Mutating a nanobody against a DUF4174 domain-containing protein

The target is a DUF4174 domain-containing protein from Bacteriovoracales, or possibly one domain of it: MNSVILFSFLISGMLFSGEFRVIQCDETYHNLQSKVLKKNKFLAKDLKLQLQLKKEIQGCQLIGLDGGVKASSKKIFKLETLEALINSMPMRQAELREQGQNN

The starting nanobody, numbered sequentially along its chain, is: QVQLVESGGGSVQAGGSLRLSCAASGNTSTIAIMGWFRQGPGKEREGVASINIKFGFTYYTDSVKGRFTISQDNAKNTIYLQMNSLKPEDTAMYFCAGSKSPDDLRPLPGSYDYWGRGTQVTVSS

Modelled complex:
């Protein structure tokens, strides 16, 4: 990234340029959530989901590509629920348009 | 235009419970997230809890987790805050707020577009 001040969007754009949406789970639910993702590897990969242990929380939460907290649960997330939430978001809709163009 | 009206505030002894209500009216279909905020004497307004209206996901600040519960009744365009095990430090003016953006459940005041007038909660020792 050059130092051009062109809208600073490219520098600030790195704020949401995370390559993955992150599911953060506590020690109680991390392994259970991992099993759900592994059972649904294609969908989890398509939604760009990664799992992270976070001992400081209770249950699980979903961090979007922009770093915002999109959801939380006292237990694990069902993948179909995450799919519905993520598909409703503007950044996901932009991803799907790009996938359609490249296919 | 959206109007938010809080009710249910009052005085209670420590350990007690209160339930706040916030009725939304007007163009409520524009609201993606609703939340509760509070401002104690001499303090900045802080987030308490929030709920995504469409999906029902909730978020709580650490100081109220396990004691407070946010919920909704979509038929009445109303959210609630059930406050249990109240402590003197919970004393504050409580505000209902709504955000047009679903981008972050964390209740950050600058992300909210609509605000109620507030309802006072006082917790005595």
């Amino acid at each position: 990234m050059n130092s051009v001040i062109l809208f600073s969007f490219l520098i600030s754009g790195m704020l949401f340029s995370g390559e993955f949406r992150v599911i953060q789970c506590d020690e109680t639910y991390h392994n259970l959530q991992s099993k759900v993702l592994k059972k649904n590897k294609f969908l989890a990969k398509d939604l760009k989901l990664q799992l992270q242990l976070k001992k400081e929380i209770q249950g699980c939460q979903l961090i979007g590509l922009d770093g915002g907290v999109k959801a939380s649960s006292k237990k694990i997330f069902k993948l179909e629920t995450l799919e519905a939430l993520i598909n409703s978001m503007p950044m996901r809709q932009a991803e799907l348009r790009e996938q359609g163009q490249n296919n | 235009q959206v109007q938010l009206v809080e009710s249910g505030g009052g005085s209670v002894q420590a350990g007690g419970s209160l339930r706040l209500s916030c009725a939304a009216s007007g163009n409520t279909s524009t609201i993606a997230i609703m939340g509760w905020f509070r401002q104690g004497p001499g303090k900045e307004r802080e987030g308490v809890a929030s709920i995504n209206i469409k999906f029902g996901f909730t978020y709580y600040t650490d100081s109220v987790k396990g004691r407070f519960t946010i919920s909704q009744d979509n038929a009445k365009n109303t959210i609630y805050l059930q406050m249990n095990s109240l402590k003197p430090e919970d004393t504050a003016m409580y505000f209902c707020a709504g955000s047009k953006s679903p981008d972050d459940l964390r209740p950050l005041p600058g992300s909210y577009d609509y605000w109620g007038r507030g309802t006072q909660v006082t917790v005595s020792s």

Every structure and outcome here comes from computation, and no affinity has been measured.

The first round makes Y59N in the nanobody's CDR2, and the mutant underperforms the starting design in silico. Tyr59 rests against the target's Val69, whereas with asparagine the complex cannot be placed reliably. A short polar amide is probably a poor substitute for an aromatic ring over a hydrophobic side chain. The starting design remains the parent, the best design so far, on which the next mutation is made.

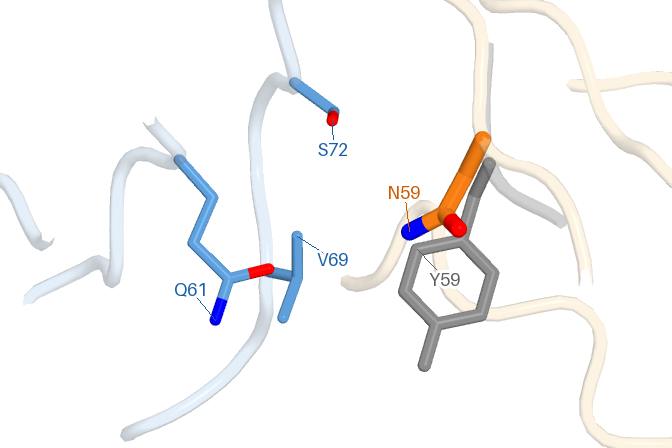
Y59N near the target's Gln61, Val69 and Ser72, with the old side chain in gray, the new one in orange and target residues in blue. Here and below, any dashes link polar atoms that lie close in one sampled model; the discussion ignores those that don't recur across predictions.

R106T, in CDR3, is predicted to impair binding. The parent's Arg106 lies against the target's Val69 and hydrogen-bonds to the backbone of Gly67. The threonine variant has no dependable pose, perhaps because so short a side chain cannot reach that loop. Arginine stays.

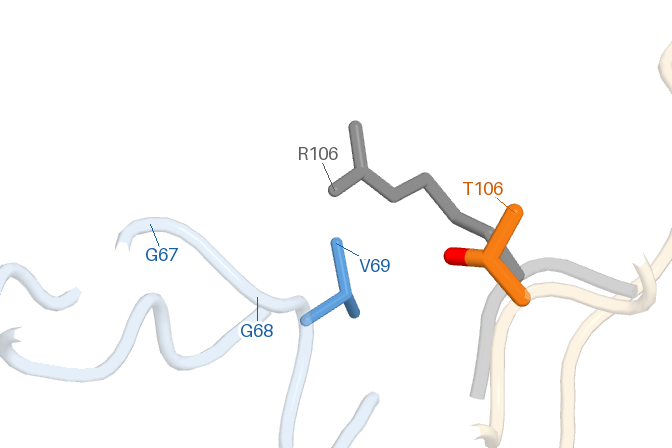
R106T laid onto the parent's pose, with the target's Gly67, Gly68 and Val69.

With F57W in CDR2, the design underperforms by a wide margin in silico. Phe57 nestles among the target's Ala71, Phe77, Thr81 and Leu85, a largely hydrophobic patch where strand, loop and helix meet. Tryptophan leaves the binding mode uncertain, which suggests that its larger ring does not fit there. The mutation is dropped.

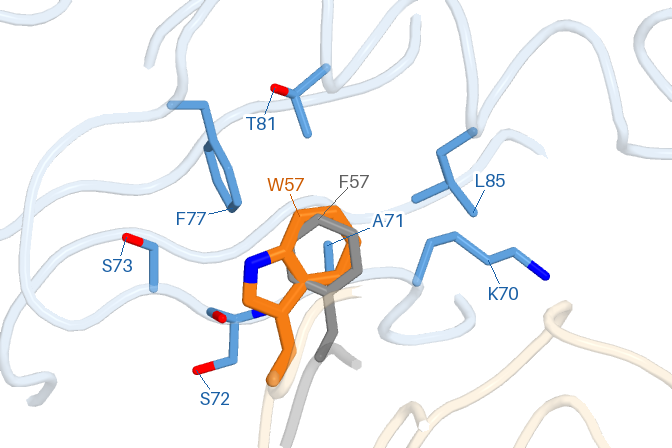
F57W with the target's Lys70, Ala71, Ser72, Ser73, Phe77, Thr81 and Leu85.

The next round, D104N in CDR3, is predicted to impair binding severely. Asp104 sits against the target's Gly68 and hydrogen-bonds to the backbone of Val69; with asparagine, no reliable complex emerges. The two side chains are nearly the same shape, so the carboxylate, a stronger hydrogen-bond acceptor than the amide, may be what matters. Asp104 is retained.

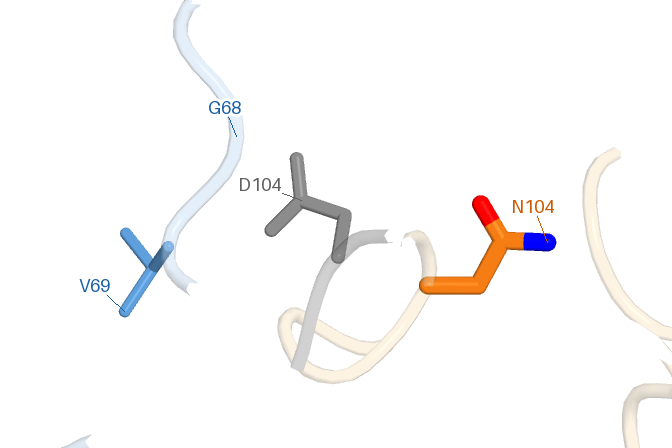
D104N superimposed on the parent's pose, beside the target's Gly68 and Val69.

D104V also falls far below the parent in silico. Valine has no side-chain group that could replace the aspartate's hydrogen bond to the target's Val69, a likely reason why the model settles on no clear pose. The parent is unchanged.

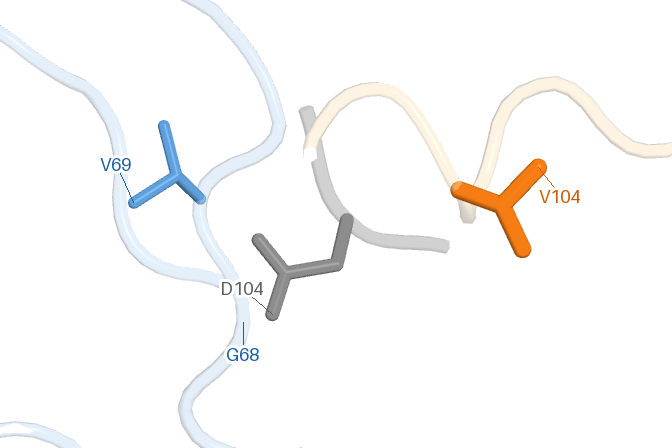
D104V beside the target's Gly68 and Val69.

K54R, in CDR2, leaves predicted binding about the same. Lysine and arginine both merely graze the target's Ser88, so exchanging one long, positive side chain for another changes little at this edge of the interface. Lys54 is kept.

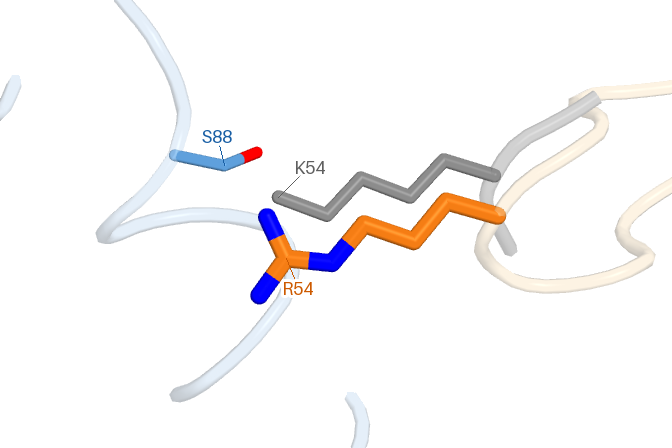
K54R near the target's Ser88.

For D104L, the prediction is greatly impaired binding. The aspartate's contacts with the target's Gly68 and Val69 give way to an unresolved pose. Leucine reaches farther than valine but is equally nonpolar, so hydrophobic bulk appears not to compensate for the carboxylate. It is set aside.

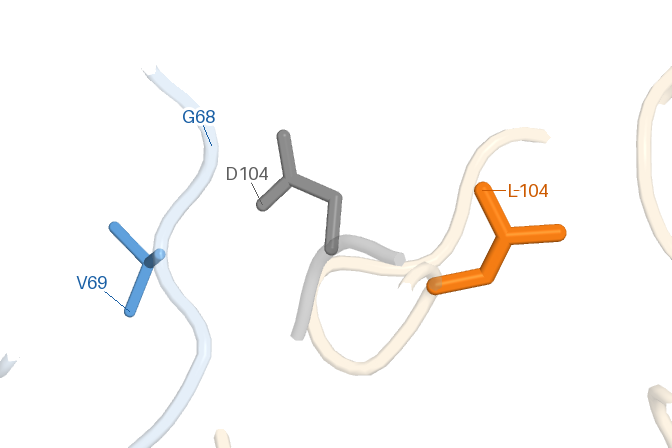
D104L next to the target's Gly68 and Val69.

D103N, one position earlier in CDR3, outperforms the parent in silico. Asp103 forms a salt bridge with the target's Lys70 but also lies close to the negatively charged Asp66. Asparagine gives up both the attraction and the repulsion while keeping the hydrogen bond from its own backbone to Lys70. The nanobody's neighboring Pro102 also gains contact with the target's Met89. Relief from the like charge, perhaps helped by this new packing, seems to be worth more than the salt bridge. The D103N design becomes the parent.

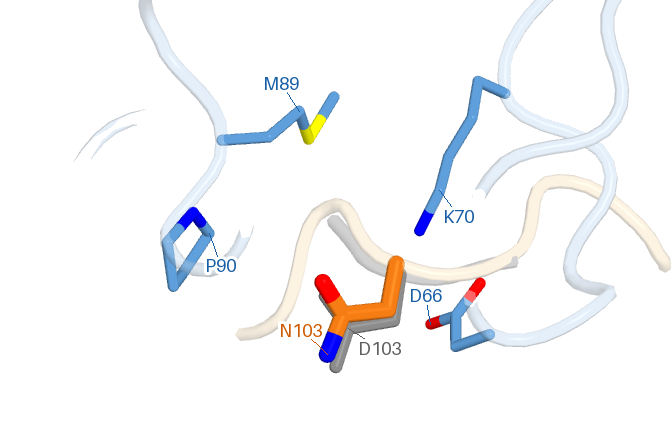
D103N with the target's Asp66, Lys70, Met89 and Pro90.

On this parent, R106I is predicted to impair binding sharply. Arginine's contacts with the target's Gly67 and Val69 are replaced by no trustworthy arrangement. Isoleucine is hydrophobic enough to suit a valine, but like threonine it is shorter than arginine, uncharged and branched near the backbone, and any of these could be the obstacle. Arg106 remains.

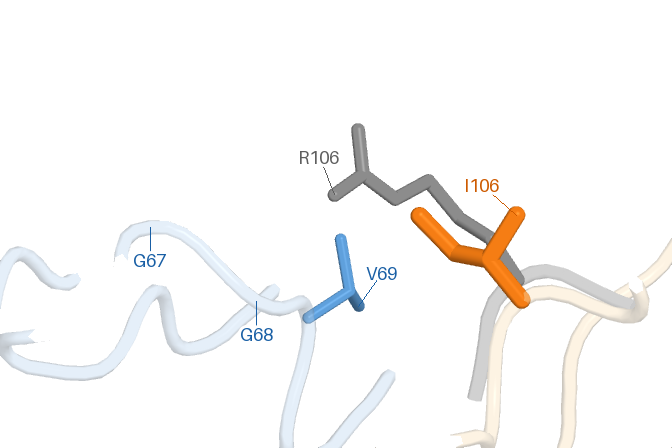
R106I placed on the parent's pose, with the target's Gly67, Gly68 and Val69.

D104E is predicted to improve binding. Like aspartate, glutamate lies against the target's Gly68 and hydrogen-bonds to the backbone of Val69, while the nanobody's Arg106 loses its hydrogen bond to Gly67. These contacts do not explain the gain, though the longer side chain may present its carboxylate more comfortably. Glutamate is the only substitute tried here that preserves the charge and the only one tolerated, which supports a need for an acidic group. The result also suggests that the bond to Gly67 is dispensable. D103N + D104E is the new parent.

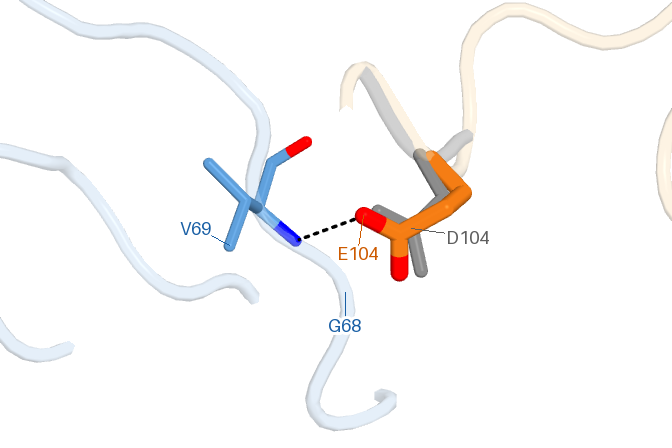
D104E alongside the target's Gly68 and Val69.

The CDR3 mutation L105M underperforms in silico. Leu105 makes a main-chain hydrogen bond with the backbone of the target's Val69 and fits against Val69, Lys70 and Ala71. Methionine preserves the bond and the packing on Val69 and Lys70, but loses Ala71. Its slender, flexible chain apparently covers this strand less well than leucine's forked end, and leucine is kept.

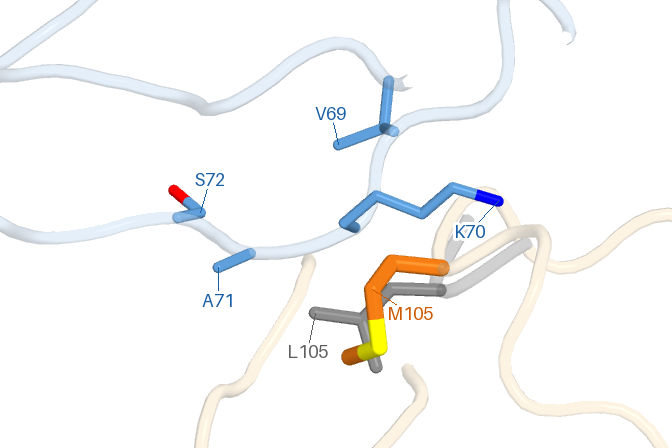
L105M with the target's Val69, Lys70, Ala71 and Ser72.

Back in CDR2, F55Y brings a large predicted loss of binding. Phe55 lies on a target helix, touching Ala84, Leu85 and Ser88, whereas the tyrosine variant cannot be positioned with confidence. The only addition is a hydroxyl, which may crowd the helix or be buried without a hydrogen-bonding partner. Phe55 stays.

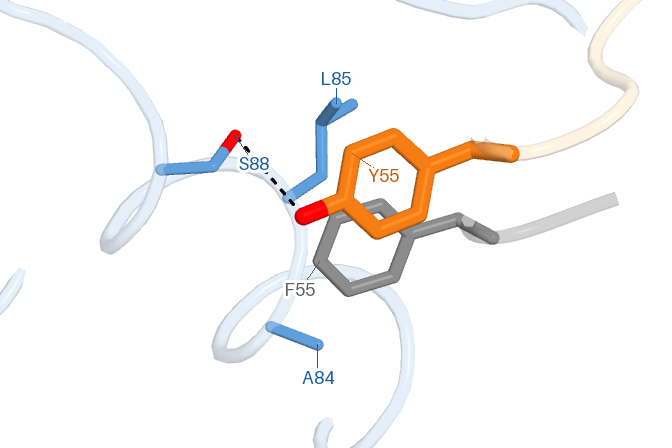
F55Y beside the target's Ala84, Leu85 and Ser88.

N103V outperforms the parent in silico. The hydrogen bond to the target's Lys70 survives, as it depends on the nanobody's backbone, and valine adds contact with the target's Pro90. Like asparagine, valine brings no negative charge toward Asp66, and its methyl groups plausibly suit the nonpolar proline ring better than an amide does. Val103 is carried forward with Glu104.

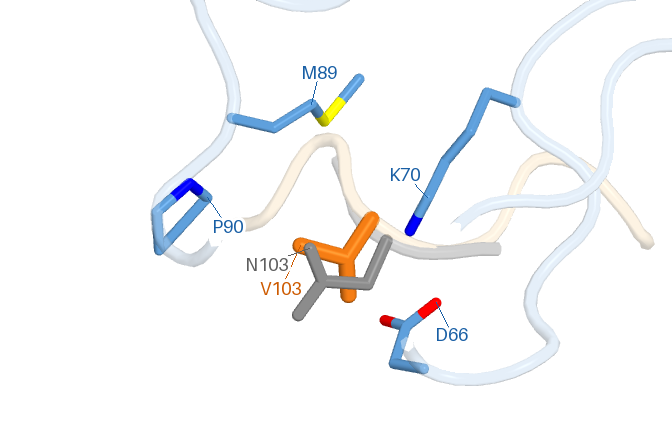
N103V with the target's Asp66, Lys70, Met89 and Pro90.

T58E, in CDR2, performs on a par with the parent in silico. In the starting design the backbone of Thr58 hydrogen-bonds to the target's Ser72, but in the current parent that contact is marginal, and it remains so with glutamate. The new charge appears to find no partner, and threonine is retained.

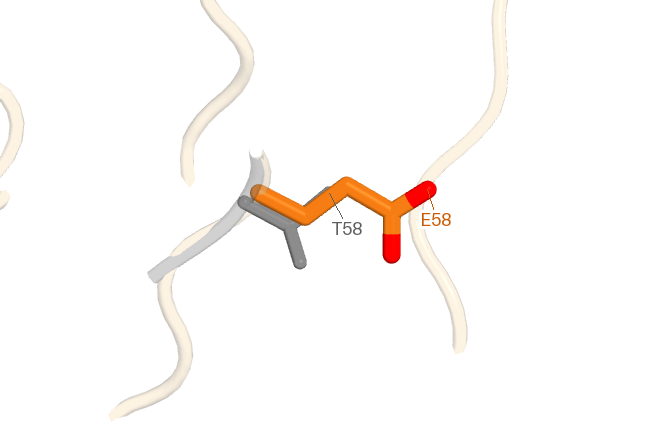
T58E, with no target residue close enough to be drawn.

Predicted binding is essentially unchanged by S111R in CDR3. Neither serine nor the much longer arginine engages the target consistently, so the position seems to lie outside the binding surface. The mutation is not adopted.

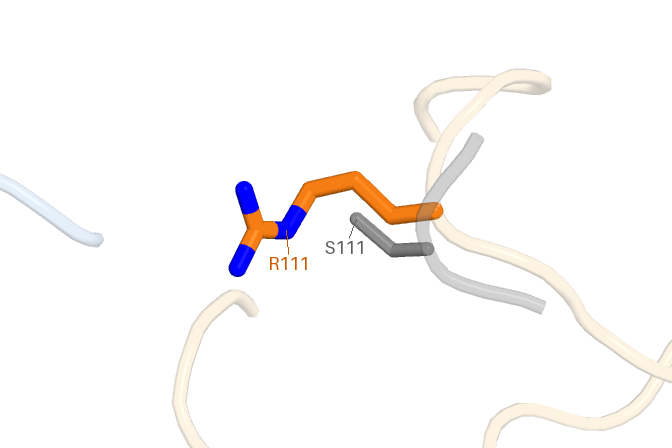
S111R, with no target residue near enough to appear.

L105V is predicted to impair binding heavily. Leucine's backbone bond to the target's Val69 and its packing along Val69, Lys70 and Ala71 give way to an uncertain pose. Valine is probably too short to cover that stretch, and its branching beside the backbone might disturb the hydrogen bond. Taken with methionine, this suggests that shape matters here as well as hydrophobicity. Leu105 is kept.

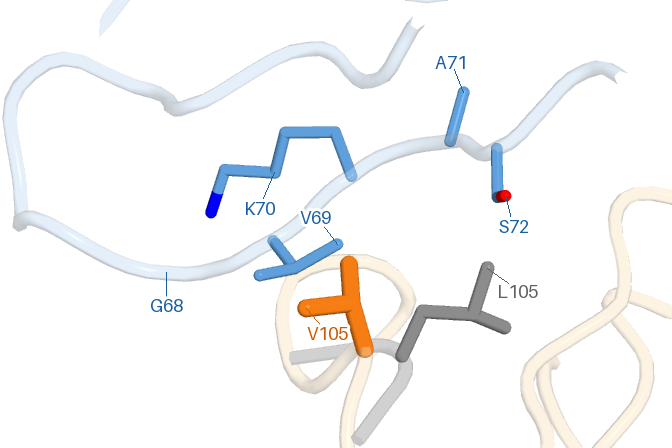
L105V overlaid on the parent's pose, with the target's Gly68, Val69, Lys70, Ala71 and Ser72.

I53T, in CDR2, makes no appreciable difference in silico. Neither residue has a lasting contact with the target, which probably explains why a polar side chain serves as well as a hydrophobic one. The parent stands.

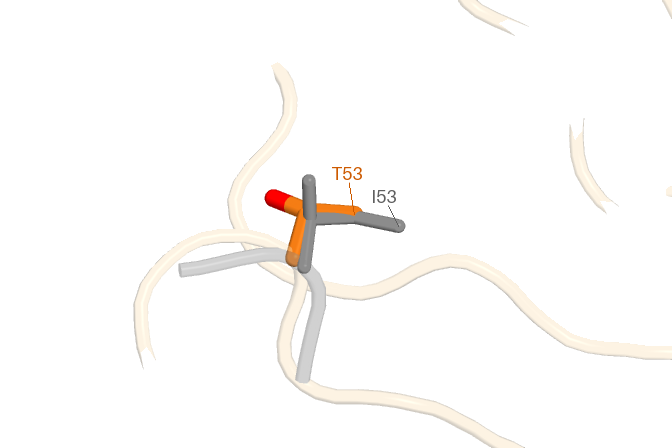
I53T, with no target residue within drawing range.

The best design overall is D103V + D104E. It far outperforms the starting nanobody in silico, although confidence in its predicted interface is only moderate. Its sequence is: QVQLVESGGGSVQAGGSLRLSCAASGNTSTIAIMGWFRQGPGKEREGVASINIKFGFTYYTDSVKGRFTISQDNAKNTIYLQMNSLKPEDTAMYFCAGSKSPVELRPLPGSYDYWGRGTQVTVSS

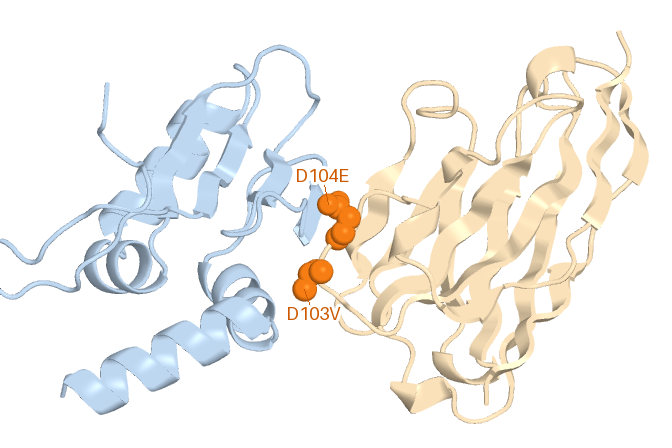
The final complex, with the target in pale blue, the nanobody in pale orange and the side chains that differ from the start as orange spheres.

Against this target, the predictions favor a mostly hydrophobic, closely fitted interface supported by backbone hydrogen bonds. In CDR2 they favor phenylalanine at 55, against the target's Ala84, Leu85 and Ser88, and at 57, against Ala71, Phe77, Thr81 and Leu85, with Tyr59 over Val69. Adding a hydroxyl at 55, enlarging the ring at 57 and putting a small amide at 59 are all disfavored.

In CDR3, Pro102 meets the target's Met89, and position 103 does best with a small nonpolar residue that touches Pro90, keeps its backbone bond to Lys70 and holds no negative charge near Asp66. Position 104, by contrast, favors an acid, glutamate above aspartate, and tolerates neither the amide nor the aliphatic residues tried. Glu104 is not among the clear contacts of the final model, however, so its exact role is uncertain. Leucine suits 105, along the target's Val69 to Ala71, better than methionine or valine, and the long Arg106 against Val69 is preferred to shorter, branched residues. The mutations tried at 53, 54, 58 and 111, at or beyond the rim of the interface, have little predicted effect.